Engineer: The target is a bacterial plasmid stabilization system protein: MVLMVSYTLLIKKQAKKALQSVPQPDKTRITEKIVLLGKNPDDTSLDIKKLKGEPYFRLRVGSWRIIFDRDDQVKIVSIEKIKPRGGAYK

The starting minibinder is: QDLSGLTAQEVTNLYVSQMEGIYRFGRRYGKSKAGRRMFRRMKNTATNLYLRLLDRALKAAEAQ

Backbone model:
């Protein structure tokens, strides 16, 4: 039985499309972290930073960045974008 | 039972439950090469199912 506060996880259309295109094993790694984020966005094992000058946060998973928003009053985590680190090898 | 009737939250809860069992398998059998390969395959299979069911649930909500 889960005793922790659990948020509702929403995944925006753009982020869902991006996630479906991510190759394994990164697809699984990202999915696990996103689900954990929805269970507890304050979990200290998650590599999270608030984006300066924007209302969003960044979760890092390997070479990927997950841009998300959280609403603590209604307990919603919304996954906005999933991006590789910009231009690192291309 | 037809899993296509689940809400997005129920699909997410199912994934969590499945992954807990898969990690239990991995702790018990994952030290061998074959066990590690099966562990990764189980995780990938559960993840693919999750994303398919989630997509279906979200599309059903949009169709009203």
């Amino acid at each position: 039985m889960v005793l922790m506060v659990s948020y509702t996880l929403l995944i925006k259309k753009q982020a869902k499309k991006a996630l479906q295109s991510v190759p394994q094993p990164d697809k699984t790694r990202i999915t696990e972290k996103i689900v954990l984020l929805g269970k507890n966005p304050d979990d200290t094992s998650l590599d999270i930073k608030k984006l300066k000058g924007e209302p969003y946060f960044r979760l890092r998973v390997g070479s990927w960045r997950i841009i998300f928003d959280r609403d603590d009053q209604v307990k919603i985590v919304s996954i906005e974008k999933i991006k590789p680190r910009g231009g690192a090898y291309k | 039972q037809d899993l296509s009737g689940l809400t997005a939250q129920e699909v997410t809860n199912l994934y969590v439950s499945q992954m807990e069992g898969i990690y239990r398998f991995g702790r018990r059998y994952g030290k061998s090469k074959a066990g590690r390969r099966m562990f990764r395959r189980m995780k990938n299979t559960a993840t693919n199912l999750y994303l398919r069911l989630l997509d279906r649930a979200l599309k059903a909500a949009e169709a009203q």

All structures and outcomes here are model predictions, untested by experiment.

What does V16I+L51E+L54R do to the binder?

Analyst: The calculation strongly disfavors it. In the baseline, Val16 on binder helix 1 grazes target Val35 and Lys39. On helix 2, Leu51 rests against target Leu19 and Lys27, and Leu54 against target Ile11. The variant has no reliable pose. Charges probably suit this greasy patch poorly, though the edits cannot be separated.

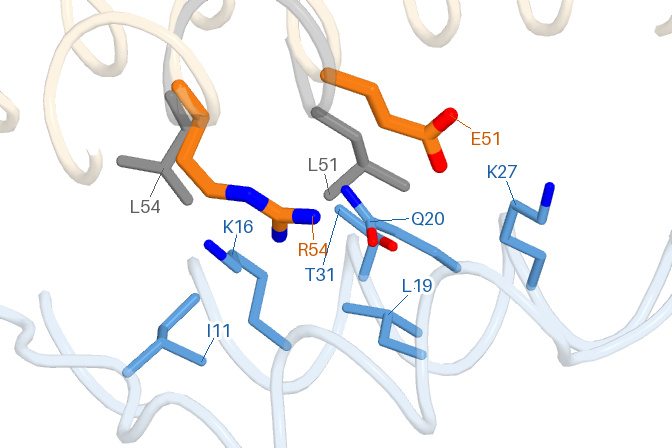
L51E and L54R overlaid on the baseline pose near target Ile11, Leu19 and Lys27, with old side chains gray, new ones orange and target residues blue. Only one of the repeated predictions is pictured each time, with dashes for its possible hydrogen bonds; only those that persist from model to model count as bonds in the text.

Engineer: How about Y23M+T47Q+E62R?

Analyst: Predicted affinity decreases sharply. Binder Tyr23 and Thr47 originally hydrogen-bond to target Glu32 and Thr28, while Glu62 skims target Lys13. The variant docks differently: Met23 meets target Leu10, Gln47 bonds to the backbone of target Tyr7 and Leu9, and Arg62 pairs with target Glu32. These contacts apparently fail to compensate.

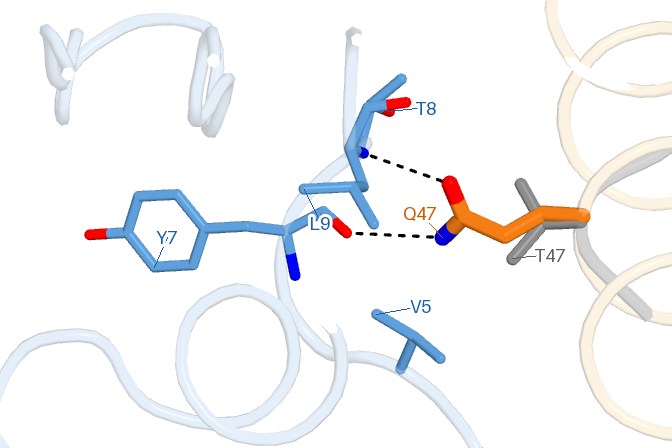
T47Q near target Tyr7 and Leu9, with the old binder overlaid on the new pose.

Engineer: And Y23M+K43Q+E62R?

Analyst: It is heavily disfavored by the calculation, with no dependable placement. Binder Tyr23's hydroxyl and Lys43's positive charge both engage target Glu32, and removing them plausibly leaves that carboxylate unsatisfied. Arg62 may also contribute.

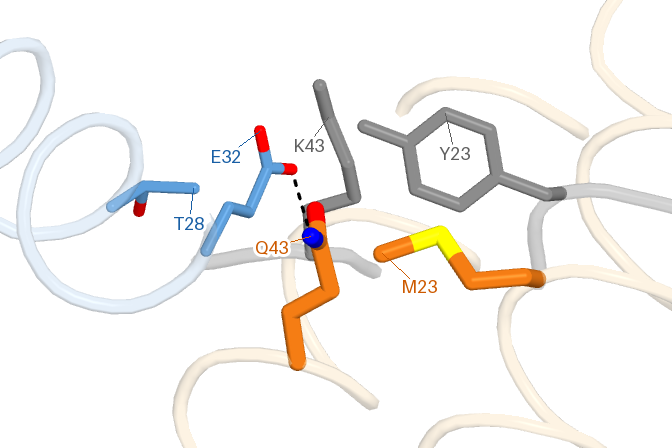
K43Q and Y23M beside target Thr28 and Glu32.

Engineer: What happens with Y50F?

Analyst: Predicted affinity decreases greatly. Tyr50, on binder helix 2, lies against target Thr31 and Val35. Phenylalanine lacks only the hydroxyl, yet the pose becomes uncertain. The contacts don't explain why.

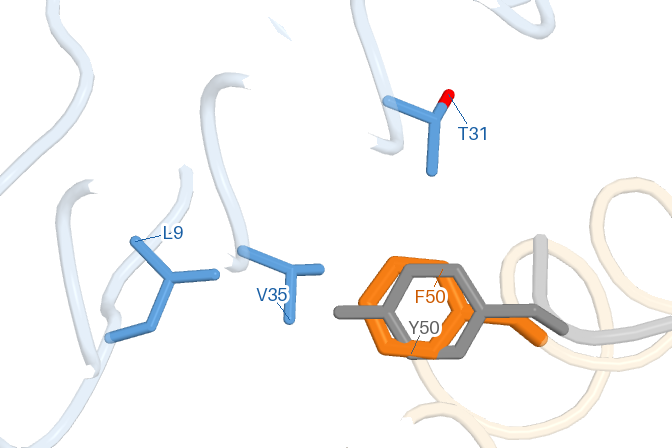
Y50F near target Leu9, Thr31 and Val35.

Engineer: And T47S?

Analyst: This is strongly disfavored in the calculation. Binder Thr47 hydrogen-bonds to target Thr28 and nestles against Thr28 and Thr31; with serine, no clear pose emerges. Serine keeps a hydroxyl, so threonine's methyl may matter for fit.

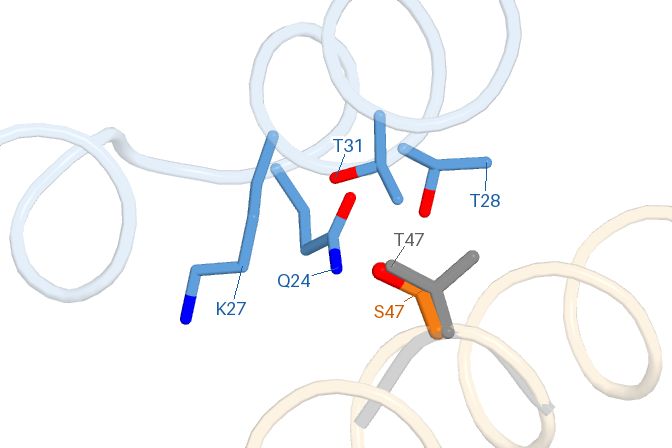
T47S overlaid on the baseline pose near target Thr28 and Thr31.

Engineer: What about Y50E?

Analyst: Computed affinity decreases steeply, and the binder cannot be placed reliably. Glutamate is probably a poor substitute for a ring covering the nonpolar surfaces of target Thr31 and Val35.

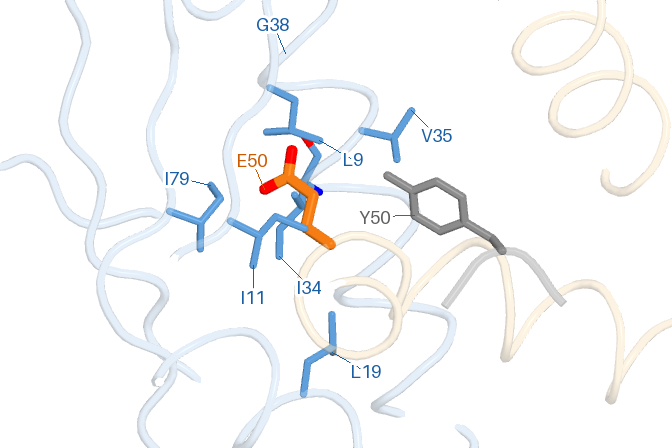
Y50E overlaid on the baseline pose near target Leu9, Ile34 and Val35.

Engineer: How does E20A fare?

Analyst: The calculation favors it, and it becomes the baseline. Neither glutamate nor alanine at this helix 1 position touches the target consistently, so contacts don't explain the gain. Alanine might stabilize the helix.

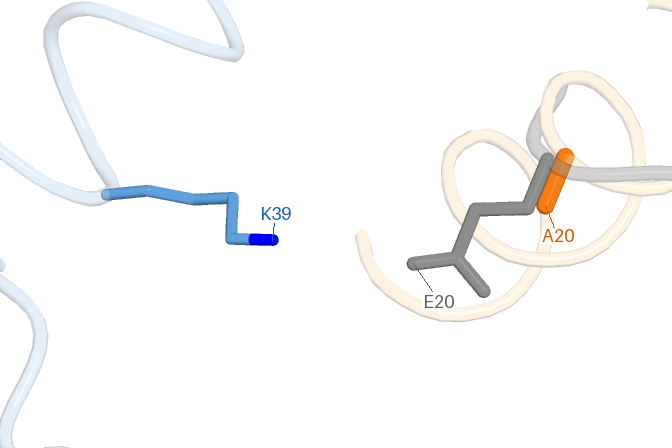
E20A with target Lys39.

Engineer: What does K43V+L51V+L54V do?

Analyst: It brings a large decrease in predicted affinity, with no trustworthy pose. In this baseline, binder Lys43 only brushes target Thr28 and Glu32, while the leucines cover target Leu19, Lys27 and Ile11. Valine is hydrophobic but shorter and less suited to helices, so reach or folding may suffer.

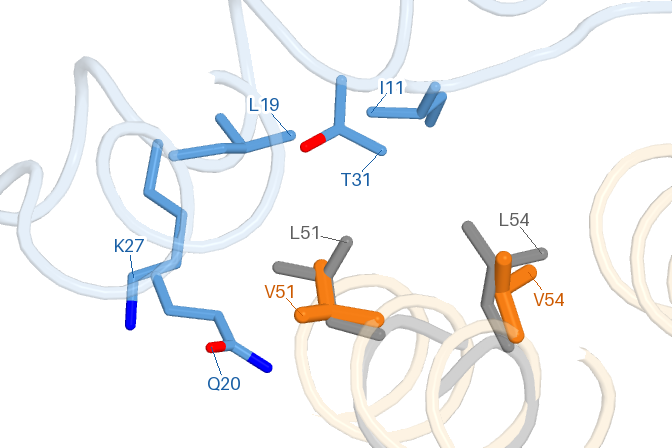
L51V and L54V overlaid on the baseline pose near target Ile11, Leu19 and Lys27.

Engineer: And K33R+Y50F+L58D?

Analyst: Predicted affinity increases, so these helix 2 edits join E20A in the baseline. Binder position 33 has no lasting contact either way, and Phe50 keeps tyrosine's packing against target Thr31 and Val35. Where Leu58 grazes target Ile11 and Lys16, Asp58 forms a salt bridge to Lys16, though binder Asp55 stops packing there. No single edit earns the credit, and Y50F, disfavored alone, seems to depend on context.

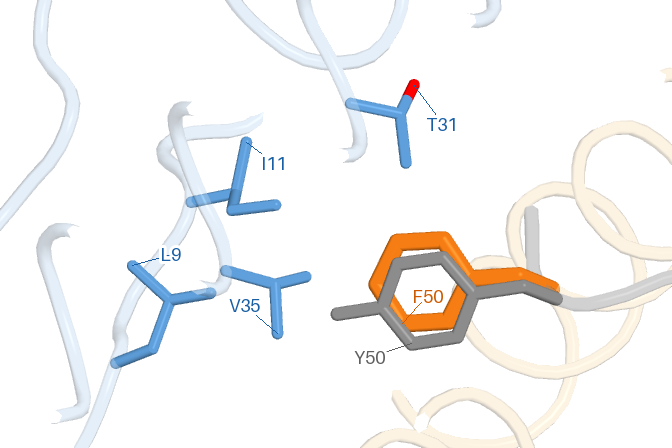
Y50F among target Leu9, Ile11, Thr31 and Val35.

Engineer: What about L51E alone?

Analyst: The calculation disfavors it heavily. Binder Leu51 touches target Leu19, Gln20 and Lys27. Glutamate keeps only Lys27, adding a salt bridge that apparently cannot repay the lost packing.

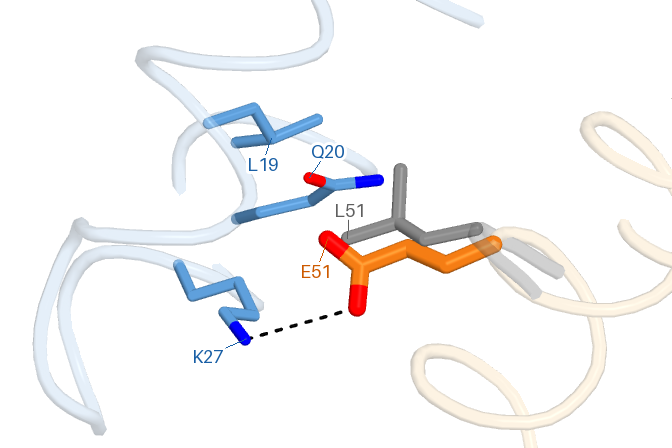
L51E beside target Leu19, Gln20 and Lys27.

Engineer: And Y15R?

Analyst: Modelled affinity decreases sharply. Tyr15, on binder helix 1, covers target Thr31 and Val35, whereas the variant has no credible pose. A flexible, charged chain probably fits that surface less well than a ring.

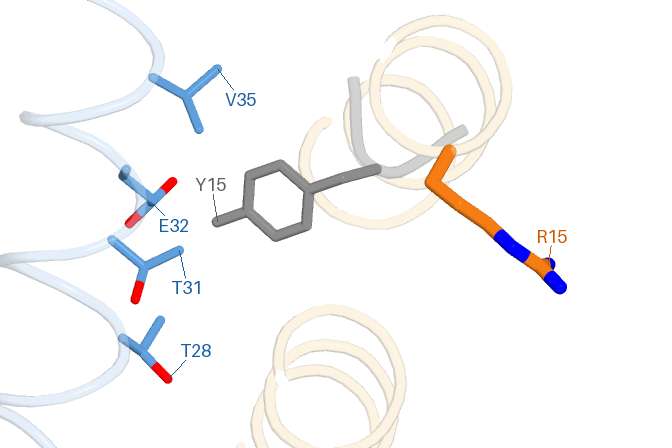
Y15R overlaid on the baseline pose near target Thr31 and Val35.

Engineer: How about M19F+T47S+E62P?

Analyst: It is strongly disfavored by the calculation, and its placement is unresolved. Binder Met19 leans on target Glu32, Thr47 contacts target Lys27, Thr28 and Thr31, and Glu62 has no regular partner. T47S, already costly alone, is a suspect, but phenylalanine could crowd the interface and proline could disturb the helix end.

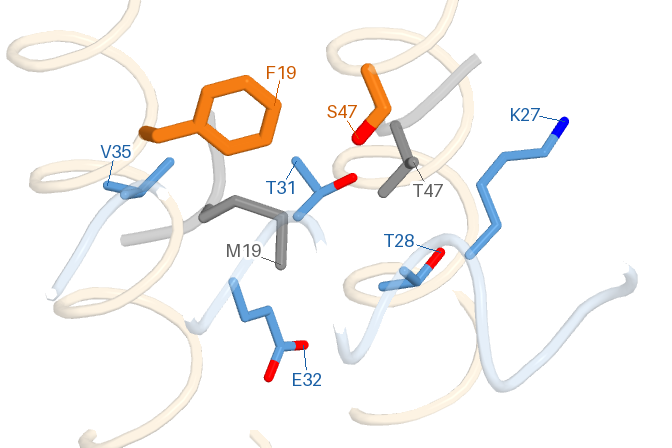
T47S and M19F near target Thr28, Thr31 and Glu32.

Engineer: What comes of L54N+D55Y+E62Y?

Analyst: Predicted affinity decreases. Binder Leu54 touches target Ile11 and Lys16; asparagine gains hydrogen bonds to Lys16 but loses Ile11. Tyr55 replaces Asp55's salt bridge to that lysine with packing, and position 62 stays unengaged. Binder Lys43 also loses its bridge to target Glu32. Uncovering Ile11 may be part of the cost.

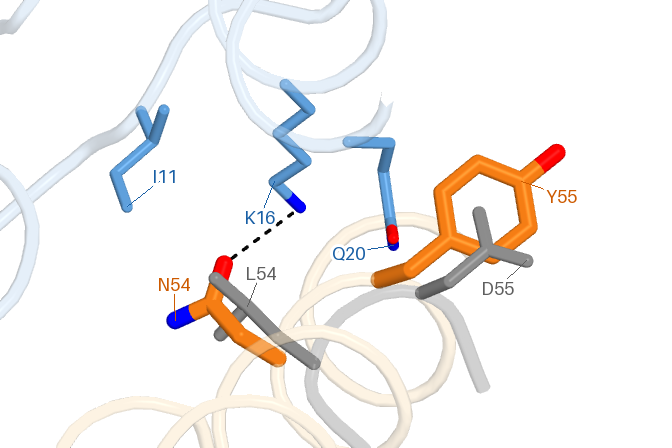
L54N and D55Y near target Ile11, Lys16 and Gln20.

Engineer: And T7S?

Analyst: Predicted affinity is about the same, so the baseline stays. This binder loop position makes no persistent target contact with either side chain.

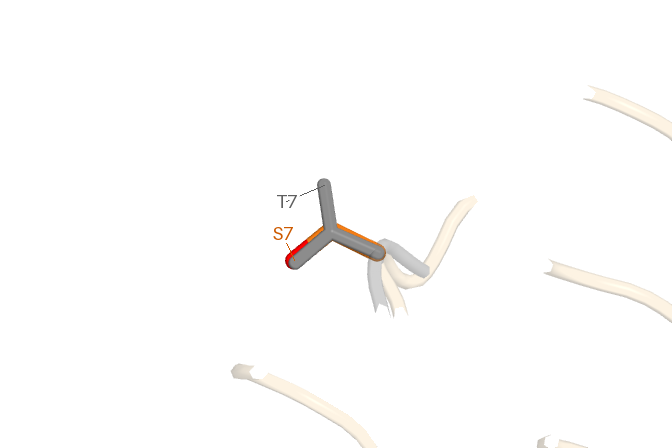
T7S, with no target residue close enough to draw.

Engineer: What does N44L do?

Analyst: The calculation strongly disfavors it. Asn44, on binder helix 2, touches target Gln24 and hydrogen-bonds to target Thr28. Leucine keeps the Gln24 contact but cannot form that bond, suggesting the amide matters.

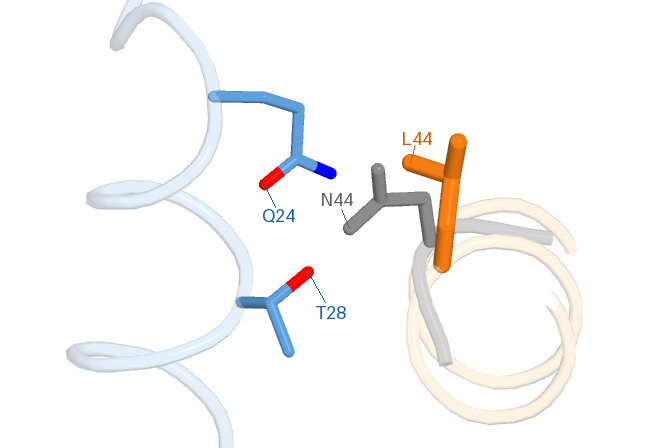
N44L beside target Gln24 and Thr28.

Engineer: How does D58S fare?

Analyst: Computed affinity is essentially unchanged, and the baseline keeps Asp58. Serine gives up the salt bridge to target Lys16 and just reaches target Leu10. Binder Asn48 gains a hydrogen bond to target Gln24, and binder Asp55 packs against Lys16, while binder Lys43 and Thr47 lose their bonds to target Glu32 and Thr28. The Asp58 bridge looks dispensable, perhaps because other contacts compensate.

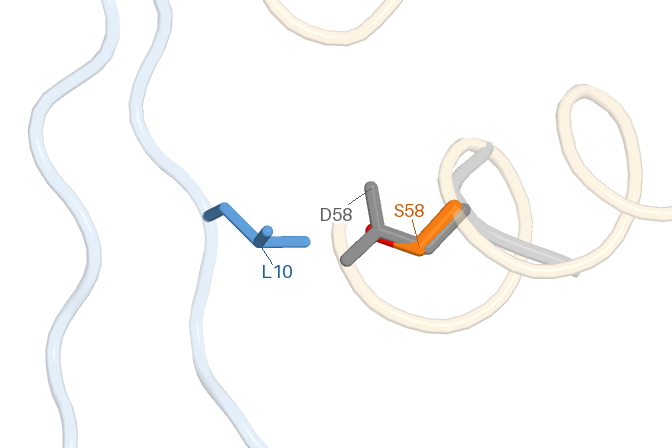
D58S near target Leu10, with the old binder overlaid on the new pose.

Engineer: And M19L+K43R+E62V?

Analyst: The calculation has no clear preference, so the baseline stands. Binder Leu19 keeps methionine's contact with target Glu32, Arg43 preserves the salt bridge there while adding packing against target Thr28, and position 62 remains free. Binder Thr47's hydrogen bond to Thr28 and Asp55's bridge to target Lys16 disappear. Conserved chemistry around Glu32 may explain the tolerance.

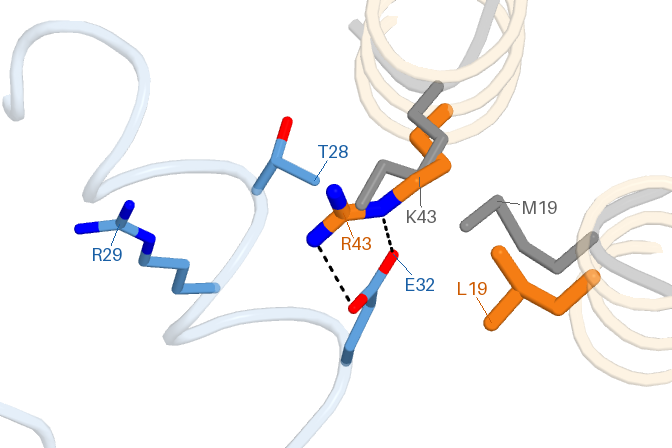
K43R and M19L near target Thr28, Arg29 and Glu32.

Engineer: What about E62D?

Analyst: Predicted affinity holds roughly level, and the edit is not kept. Neither acid, near the end of binder helix 2, steadily contacts the target. Binder Asp55 loses its bridge to target Lys16 without evident cost.

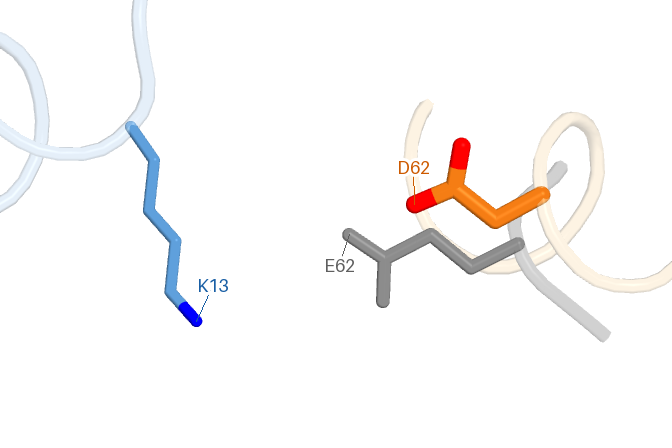
E62D with target Lys13.

Engineer: Which design is best overall?

Analyst: The one carrying E20A+K33R+Y50F+L58D, which the calculation strongly favors over the start and gives a confident interface: QDLSGLTAQEVTNLYVSQMAGIYRFGRRYGKSRAGRRMFRRMKNTATNLFLRLLDRADKAAEAQ

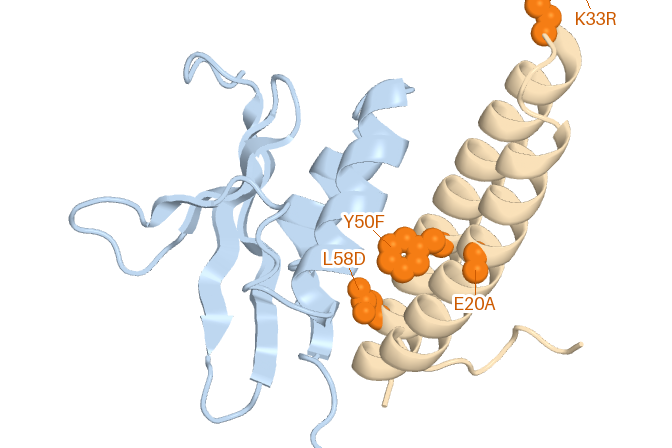
The final complex, with the target pale blue, the binder pale orange and side chains that differ from the start as orange spheres.

Engineer: So what does this target want from a binder?

Analyst: The predictions favor aromatic rings at binder positions 15 and 50 over target Thr31 and Val35, and leucines at 51 and 54 against target Leu19 and Ile11. Around target Thr28, they prefer binder Asn44 and Thr47. Target Glu32 is best met by binder Tyr23, methionine or leucine at 19, and lysine or arginine at 43, although that evidence comes from combined edits. Binder Asp55 and Asp58 complement target Lys16, but either bridge appears expendable. Alanine is favored over glutamate at binder position 20, while positions 7 and 62 tolerate conservative edits.

The predictions argue against putting charges on the hydrophobic face, even for a salt bridge, and against trimming binder Thr47 or making Asn44 nonpolar. Shortening the leucines also looks risky, and phenylalanine at 50 is supported only alongside the other retained edits.